Designing a minibinder for a CoA-binding protein

The target is a CoA-binding protein from the Bacteroidota/Chlorobiota group: MTTEDVLNNYKKIAVLGFSQNPVRPSNHITIYLQKVGYTVYGVNPGLAGREVDGIKCYGSLSEIKDEVDIVNVFRNARYLPEIIDEVLSLPYKPKVIWTQLEVVNADAKARAIAAGIDYVEDKCIYVEHKLNPNVKK

The starting design is a 67-residue minibinder: DDEDEIDEEEFADYKTWYKMMLLAGMSRSEFIEIMREAMMKKYGGKLSAATIDARIERVMKRLEALQ

Predicted complex (target, then binder):
């Protein structure tokens, strides 16, 4: 799927590496995604059970009771192998894994695709939403 | 202006934002507003608005020098 197809068709976004620190891109971008109409879930072990800037936070993907559509990854690429492991252990299959700028791992991408999960790599979800005229605003 | 007024981890976050500005065609003024909003949230009870604005200009000078 193209990035505009993903953003127009899916609504539930888990943000892996969400931060309460307002200078972190994952904080600002998650607030933006909620503002523009997505349902967002902040994932950070240190924030489990909290609500930060109106964002409900969870310690892990598996703690989220909803089936999320997009797994948006801000964490360092070294964590991608374990992130793929966790996604594949869920009782459902997310539609898309979306990694942010410089979050790249060819093996992790291949594993997700082999499991039938669409993959957006090395793209900023904020940029793709804000600047693509074909994305519904 | 003589010392690190900005945490280097925080500067790395601003570098990430700057890359997004360049890729997205975001205006310099929109980027500055994002930084100001973030700094006001983090430091608004500790630093004056004038001090925050001066800090933003130092960050912009550093970022533009890295091009």
């Amino acid at each position: 799927m193209t990035t505009e197809d993903v953003l127009n068709n899916y609504k539930k976004i888990a943000v892996l590496g969400f931060s309460q620190n307002p200078v972190r891109p994952s904080n600002h971008i998650t607030i933006y995604l909620q503002k523009v109409g997505y349902t967002v879930y902040g994932v950070n072990p240190g924030l489990a059970g909290r609500e930060v800037d109106g964002i409900k936070c969870y310690g892990s993907l598996s703690e989220i009771k909803d089936e999320v559509d997009i797994v948006n990854v801000f964490r360092n690429a070294r964590y991608l192998p374990e992130i793929i492991d966790e996604v594949l252990s869920l009782p459902y299959k997310p539609k898309v894994i979306w990694t942010q700028l410089e979050v790249v791992n060819a093996d992790a991408k291949a594993r997700a695709i082999a499991a039938g999960i669409d993959y957006v790599e090395d793209k900023c979800i904020y940029v793709e939403h804000k600047l693509n005229p074909n994305v519904k605003k | 202006d003589d010392e690190d007024e900005i945490d280097e981890e925080e500067f790395a976050d601003y570098k990430t934002w700057y890359k997004m500005m360049l890729l997205a065609g975001m205006s310099r003024s929109e980027f500055i507003e994002i930084m100001r909003e973030a700094m006001m949230k983090k430091y608004g009870g500790k630093l004056s608005a004038a001090t925050i604005d001066a800090r933003i200009e130092r960050v912009m000078k550093r970022l533009e020098a890295l091009q």

The site combines target loop residues, including N21 to R24, L101, E102 and C124, with helical ones, including P25, H28, I29, Y126, V127 and K130. The binder meets it mainly with two helices, and its D13, K19 and E30 start out in salt bridges with target R24, E102 and K130, respectively. All structures and binding effects here are predicted by computer, not measured. Each design adds one or two binder mutations to the reference, the best design so far.

Design 1. E10M and I34V change a helix 1 glutamate lying against target V23 and a helix 2 isoleucine touching target H28. Owing to this pair, the predicted complex weakens greatly. No reliable binding pose emerges, so neither the new contacts nor each mutation's share of the loss can be judged. The starting design remains the reference.

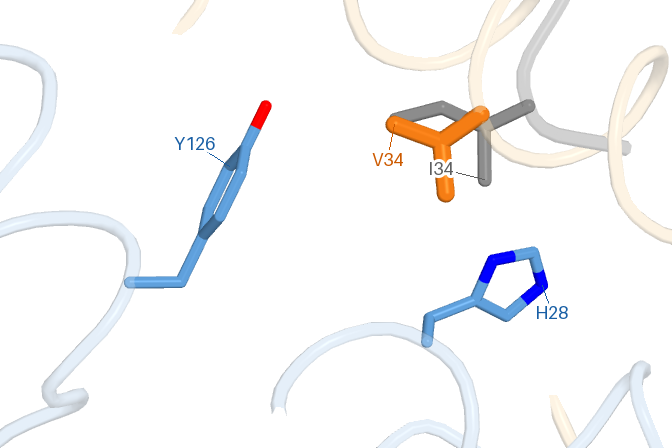
I34V near target H28 and Y126, with the old side chain gray, the new one orange and target residues blue. In every panel, a dashed line is a polar contact in that particular model; a bond that most other predictions lack is treated as absent in the text.

Design 2. E10V again replaces the glutamate beside target V23, while W17K replaces a helix 1 tryptophan that hydrogen-bonds to that valine's backbone and covers target P25 and H28. Predicted binding moves sharply downward, and both mutations are dropped. Again there is no dependable pose. Lysine lacks the broad ring of tryptophan, a plausible cost, but E10V could also contribute.

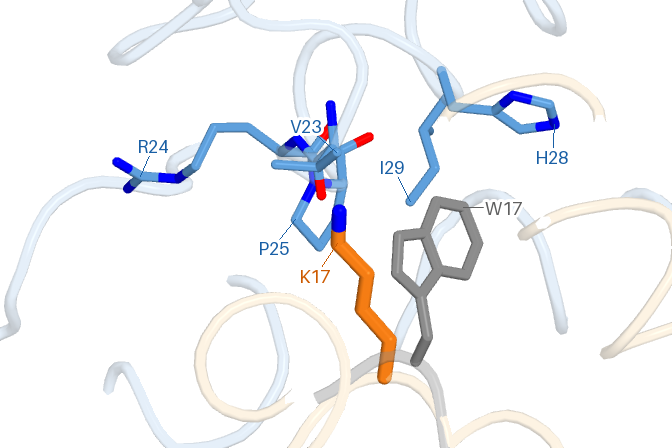
W17K, laid onto the earlier design's pose, with target V23, R24, P25, H28 and I29.

Design 3. M20I changes a helix 1 methionine that rests on target I29 and C124. The variant shows greatly improved predicted binding and becomes the reference. Isoleucine keeps C124 and trades I29 for target Y126, while binder K42 gains contact with target N21. A branched, less flexible side chain probably fits this nonpolar patch better and loses less freedom on binding.

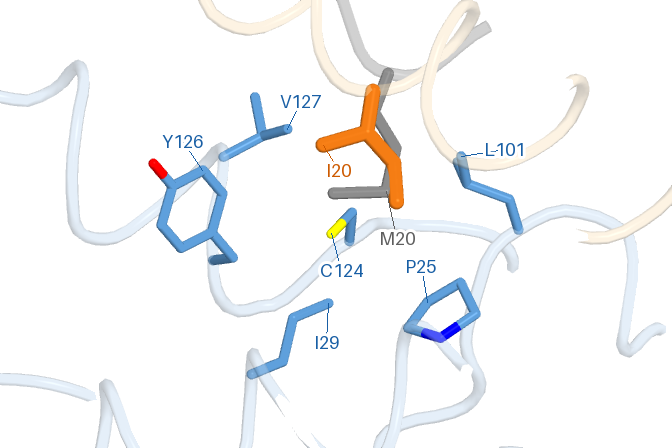
M20I among target P25, I29, L101, C124, Y126 and V127.

Design 4. A38L enlarges a helix 2 alanine that sits against target P22 and V23. With this mutation the modelled complex strengthens, and L38 is carried forward. Leucine gives up P22 but spans V23 and target H28. Its extra length likely buries surface that a single methyl group cannot reach.

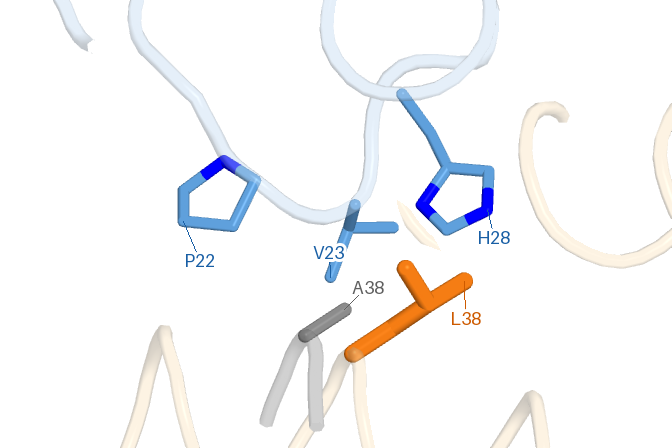
A38L with target P22, V23 and H28.

Design 5. A24G removes the methyl group of a helix 1 alanine that only grazes target V127 and L131. The predicted direction is steeply downward, so A24 stays. Glycine just brushes L131. The backbone of binder G25 gains a hydrogen bond to target K130, but binder L38 loses target H28, and binder K42 loses target P22 and V23. Glycine's flexibility may loosen the helix and shift the whole interface.

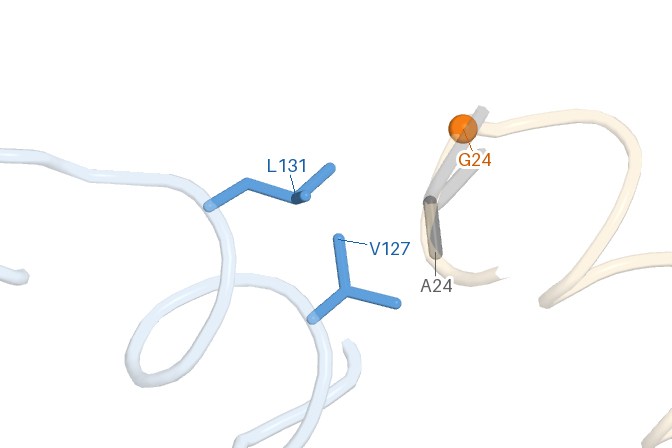
A24G beside target V127 and L131.

Design 6. L23G removes a helix 1 side chain that lies across target L101 and V127. The variant shows much reduced binding in the prediction and is discarded. Glycine makes no lasting contact, and binder I20 slips off target Y126. The likely costs are an unfilled space and a less stable helix.

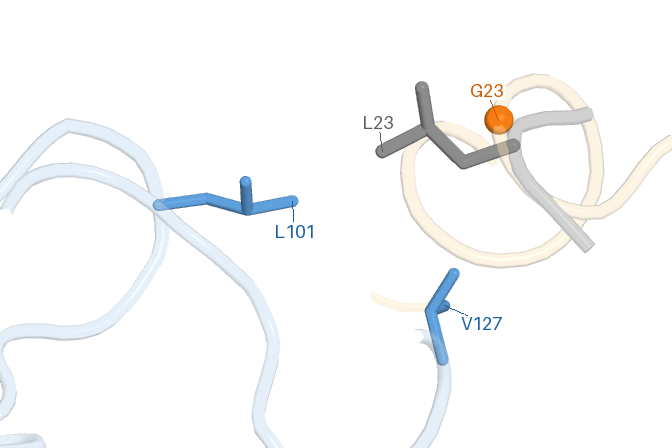
L23G next to target L101 and V127.

Design 7. A12D puts a negative charge at a helix 1 position that has no steady contact with the target. The computed complex holds about as before, and the reference stands. Aspartate also stays clear of the target, which probably explains the tolerance. A new hydrogen bond from binder K42 to target N21 brings no evident benefit.

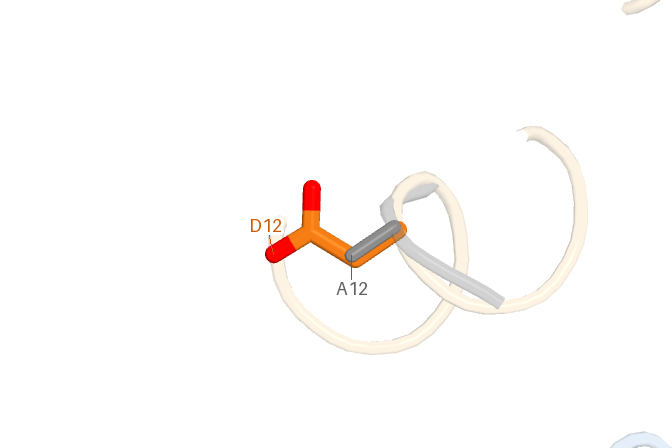
A12D, with no target residue close enough to draw.

Design 8. T16I and I20L both alter helix 1, where the threonine touches target P25 and the isoleucine touches target C124 and Y126. Expected binding falls steeply, and neither is kept. I16 still meets P25, while L20 keeps C124 and swaps Y126 for target L101 and V127. Binder L23 loses V127, although binder A24 gains target L131. Leucine's different branching may disturb this packing, but its effect cannot be separated from that of T16I.

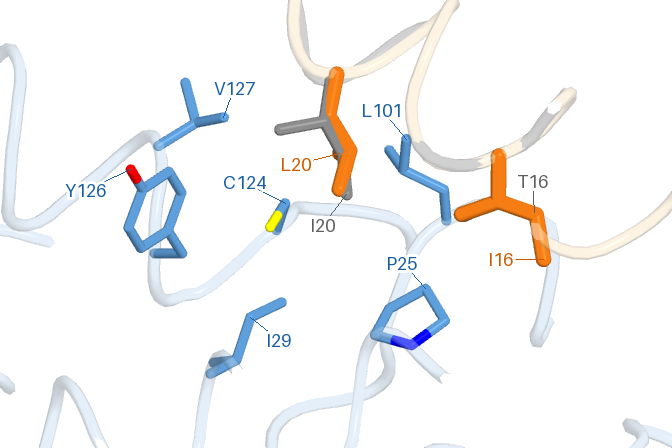
I20L and T16I with target P25, I29, L101, C124, Y126 and V127.

Design 9. E10H replaces the glutamate against target V23, this time as a lone mutation. The variant shows essentially unchanged predicted binding, so E10 stays. Histidine keeps V23 and adds a hydrogen bond to target N21. An exposed hydrogen bond often gains little because it replaces bonds to water, which may be the case here.

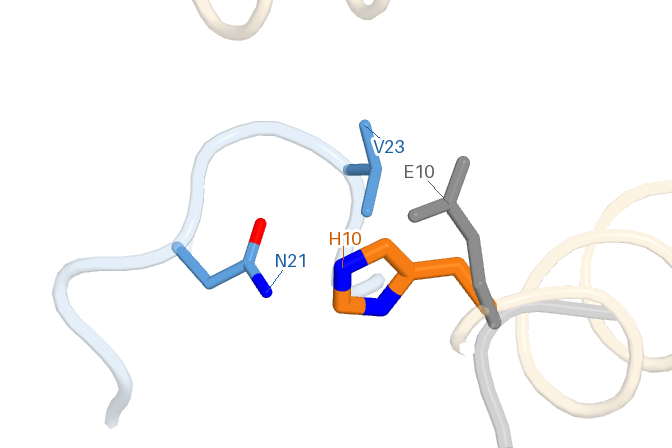
E10H with target N21 and V23.

Design 10. L23H puts a polar ring in place of the leucine on target L101 and V127. Owing to this mutation, the predicted complex weakens, and the reference is unchanged. Histidine retains only L101, and binder I20 loses target Y126. Binder W17 picks up target I29 and Y126, and binder K19 settles against target E102, without making up the loss. The rigid ring may be the wrong shape to reach V127.

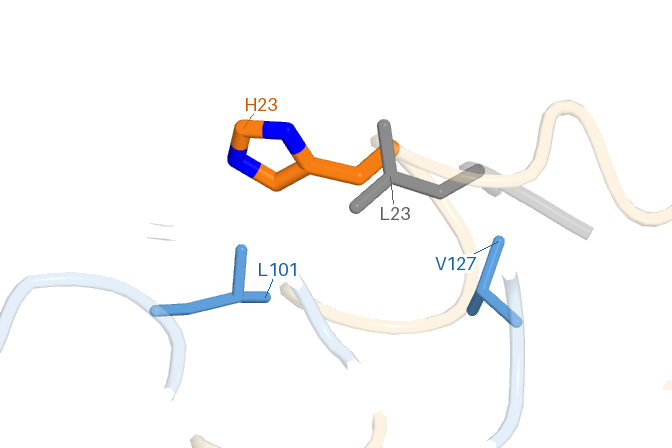
H23 replacing binder L23 beside target L101 and V127.

Design 11. D13Q changes the helix 1 aspartate that touches target R24 and P25 and forms a salt bridge with the arginine. The computed direction is downward, so D13 is retained. Glutamine touches both residues plus target V23, and binder I20 gains P25, but the salt bridge is gone. The charge pair appears to be worth more than the added packing.

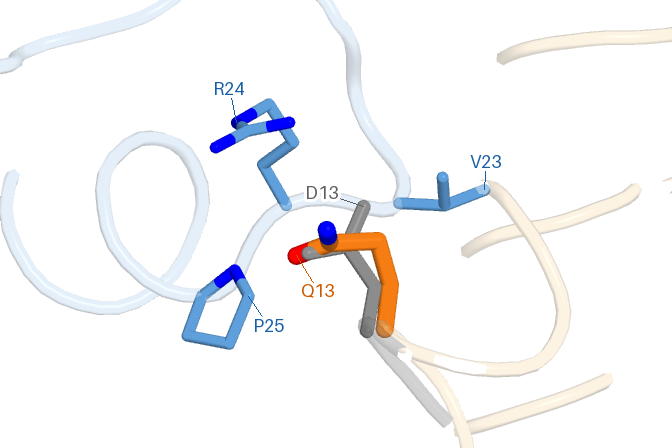
D13Q with target V23, R24 and P25.

Design 12. K41E reverses the charge of a helix 2 lysine resting on target P22. The variant shows far weaker predicted binding and is set aside. Glutamate still touches P22 but lies near target D53, where like charges probably repel. Packing also rearranges: binder W17, A24 and E37 gain contacts, while binder I20, L23 and L38 lose target Y126, V127 and V23, respectively.

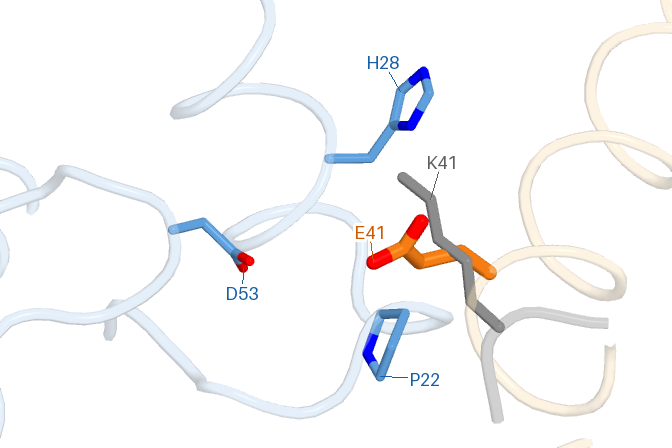
K41E with target P22, H28 and D53.

Design 13. K41L swaps the same lysine on target P22 for an uncharged side chain. With leucine here, the modelled complex weakens greatly, and K41 stays. Leucine keeps P22, though binder K42 loses it, a small change for so large a drop. Repulsion therefore cannot be the whole explanation at this position. Lysine's positive charge, near target D53, may itself help.

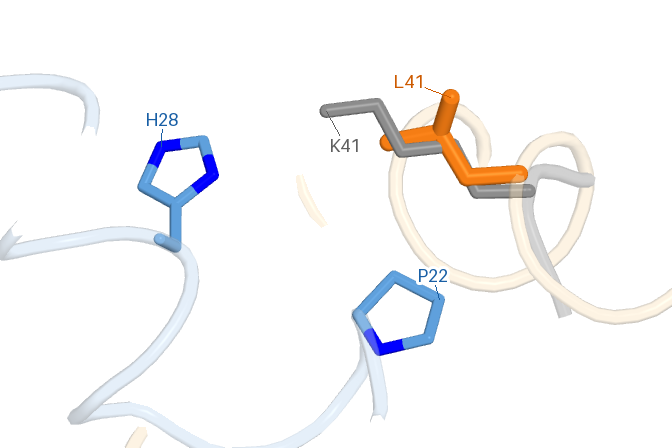
K41L beside target P22 and H28.

Design 14. A24L and I34F enlarge the helix 1 alanine that skims target V127 and L131 and the helix 2 isoleucine, which by now has no steady target contact. Predicted binding moves upward, and both mutations enter the reference. L24 nestles against target Y126, V127, K130 and L131, F34 reaches target H28, and binder W17 gains target I29 and Y126. The larger nonpolar groups probably fill spare room, though neither can be credited alone.

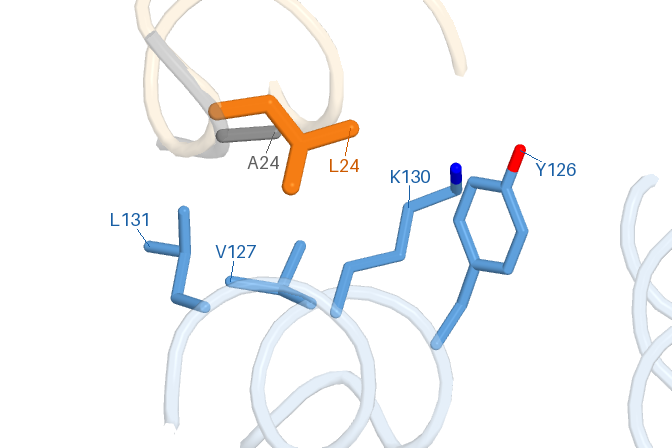
A24L with target Y126, V127, K130 and L131.

Design 15. K15V replaces a helix 1 lysine that makes no regular contact with the target. The variant shows about the same predicted binding and is not adopted. Valine makes none either, although binder E10 picks up target V23. The position probably lies too far from the interface to matter much.

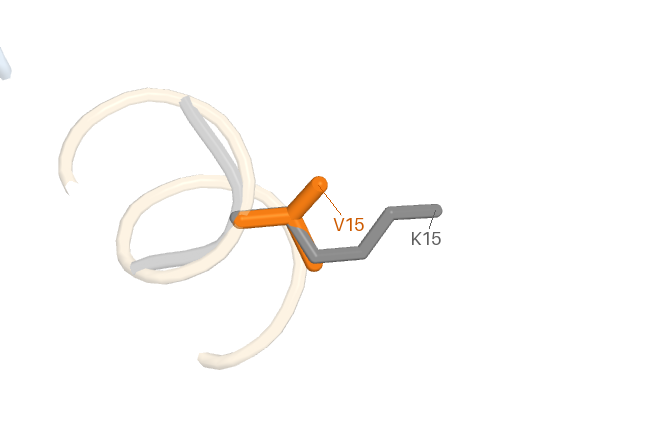
K15V, with no target residue near enough to show.

Design 16. I32M changes a helix 2 isoleucine that also has no stable target contact. The predicted complex stays much as it was, and I32 remains. Methionine does not engage the target either, so this exchange of nonpolar side chains likely leaves the binding face undisturbed.

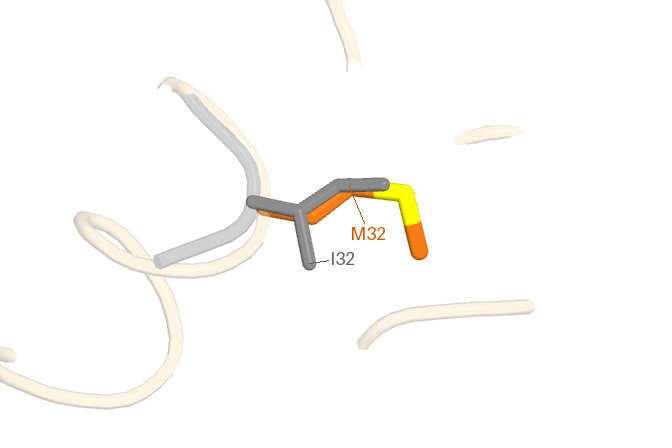
I32M, with no target residue in drawing range.

Design 17. L23Q puts a flexible polar side chain in place of the leucine on target L101 and V127. Expected binding moves neither clearly up nor down, so L23 stays. Glutamine loses L101 but keeps V127, which glycine and histidine both lost. That contact may matter more than a wholly nonpolar side chain, although the neighboring L24, absent from those earlier designs, could also cushion the change.

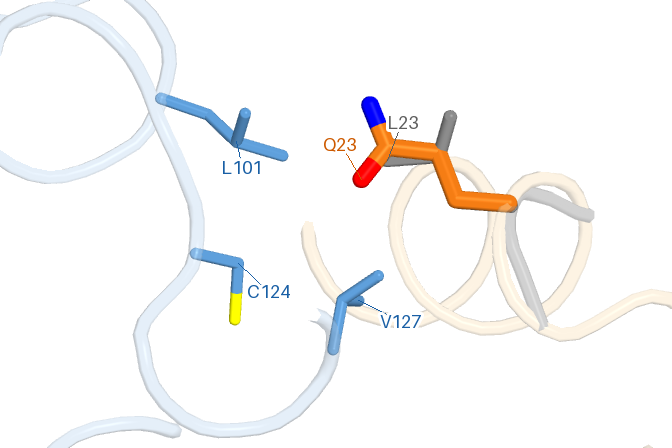
L23Q with target L101, C124 and V127.

The best design overall is design 14, carrying M20I, A24L, I34F and A38L. It is predicted to bind far better than the start, with a confidently modelled interface: DDEDEIDEEEFADYKTWYKIMLLLGMSRSEFIEFMRELMMKKYGGKLSAATIDARIERVMKRLEALQ

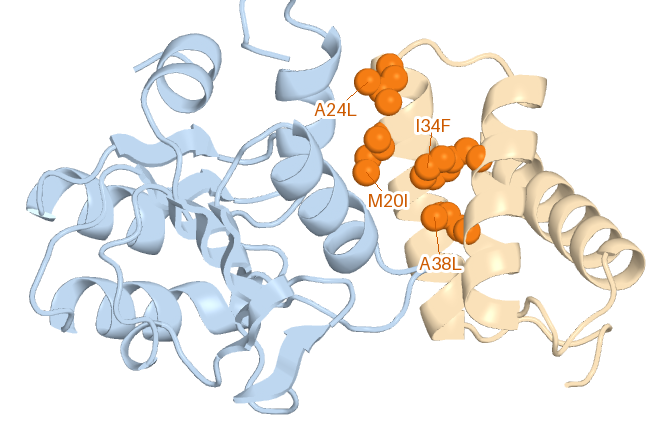
The final complex, with the target pale blue, the binder pale orange and side chains that differ from the start as orange spheres.

The predictions favor closely fitted nonpolar packing over target C124, Y126, V127 and L131. On the binder, that means isoleucine at 20, a side chain at 23 that reaches V127 (leucine or glutamine), and leucine at 24. Target H28 is covered by binder W17, F34 and L38, with W17 also hydrogen-bonding to the backbone of target V23. The support for L24 and F34 comes only as a pair, and W17 is never changed alone.

Around this core, the predictions favor an acidic binder residue at 13 facing target R24, and lysine at 41 against target P22, near D53. Binder K19 keeps its salt bridge to target E102, though its value is untested. Binder positions 12, 15 and 32 tolerate the substitutions tried, as 10 tolerates histidine. The changes to avoid, on these predictions, are glycine at 23 or 24, histidine at 23, loss of the charge at 13 or 41, and the pairs E10M with I34V, E10V with W17K, and T16I with I20L.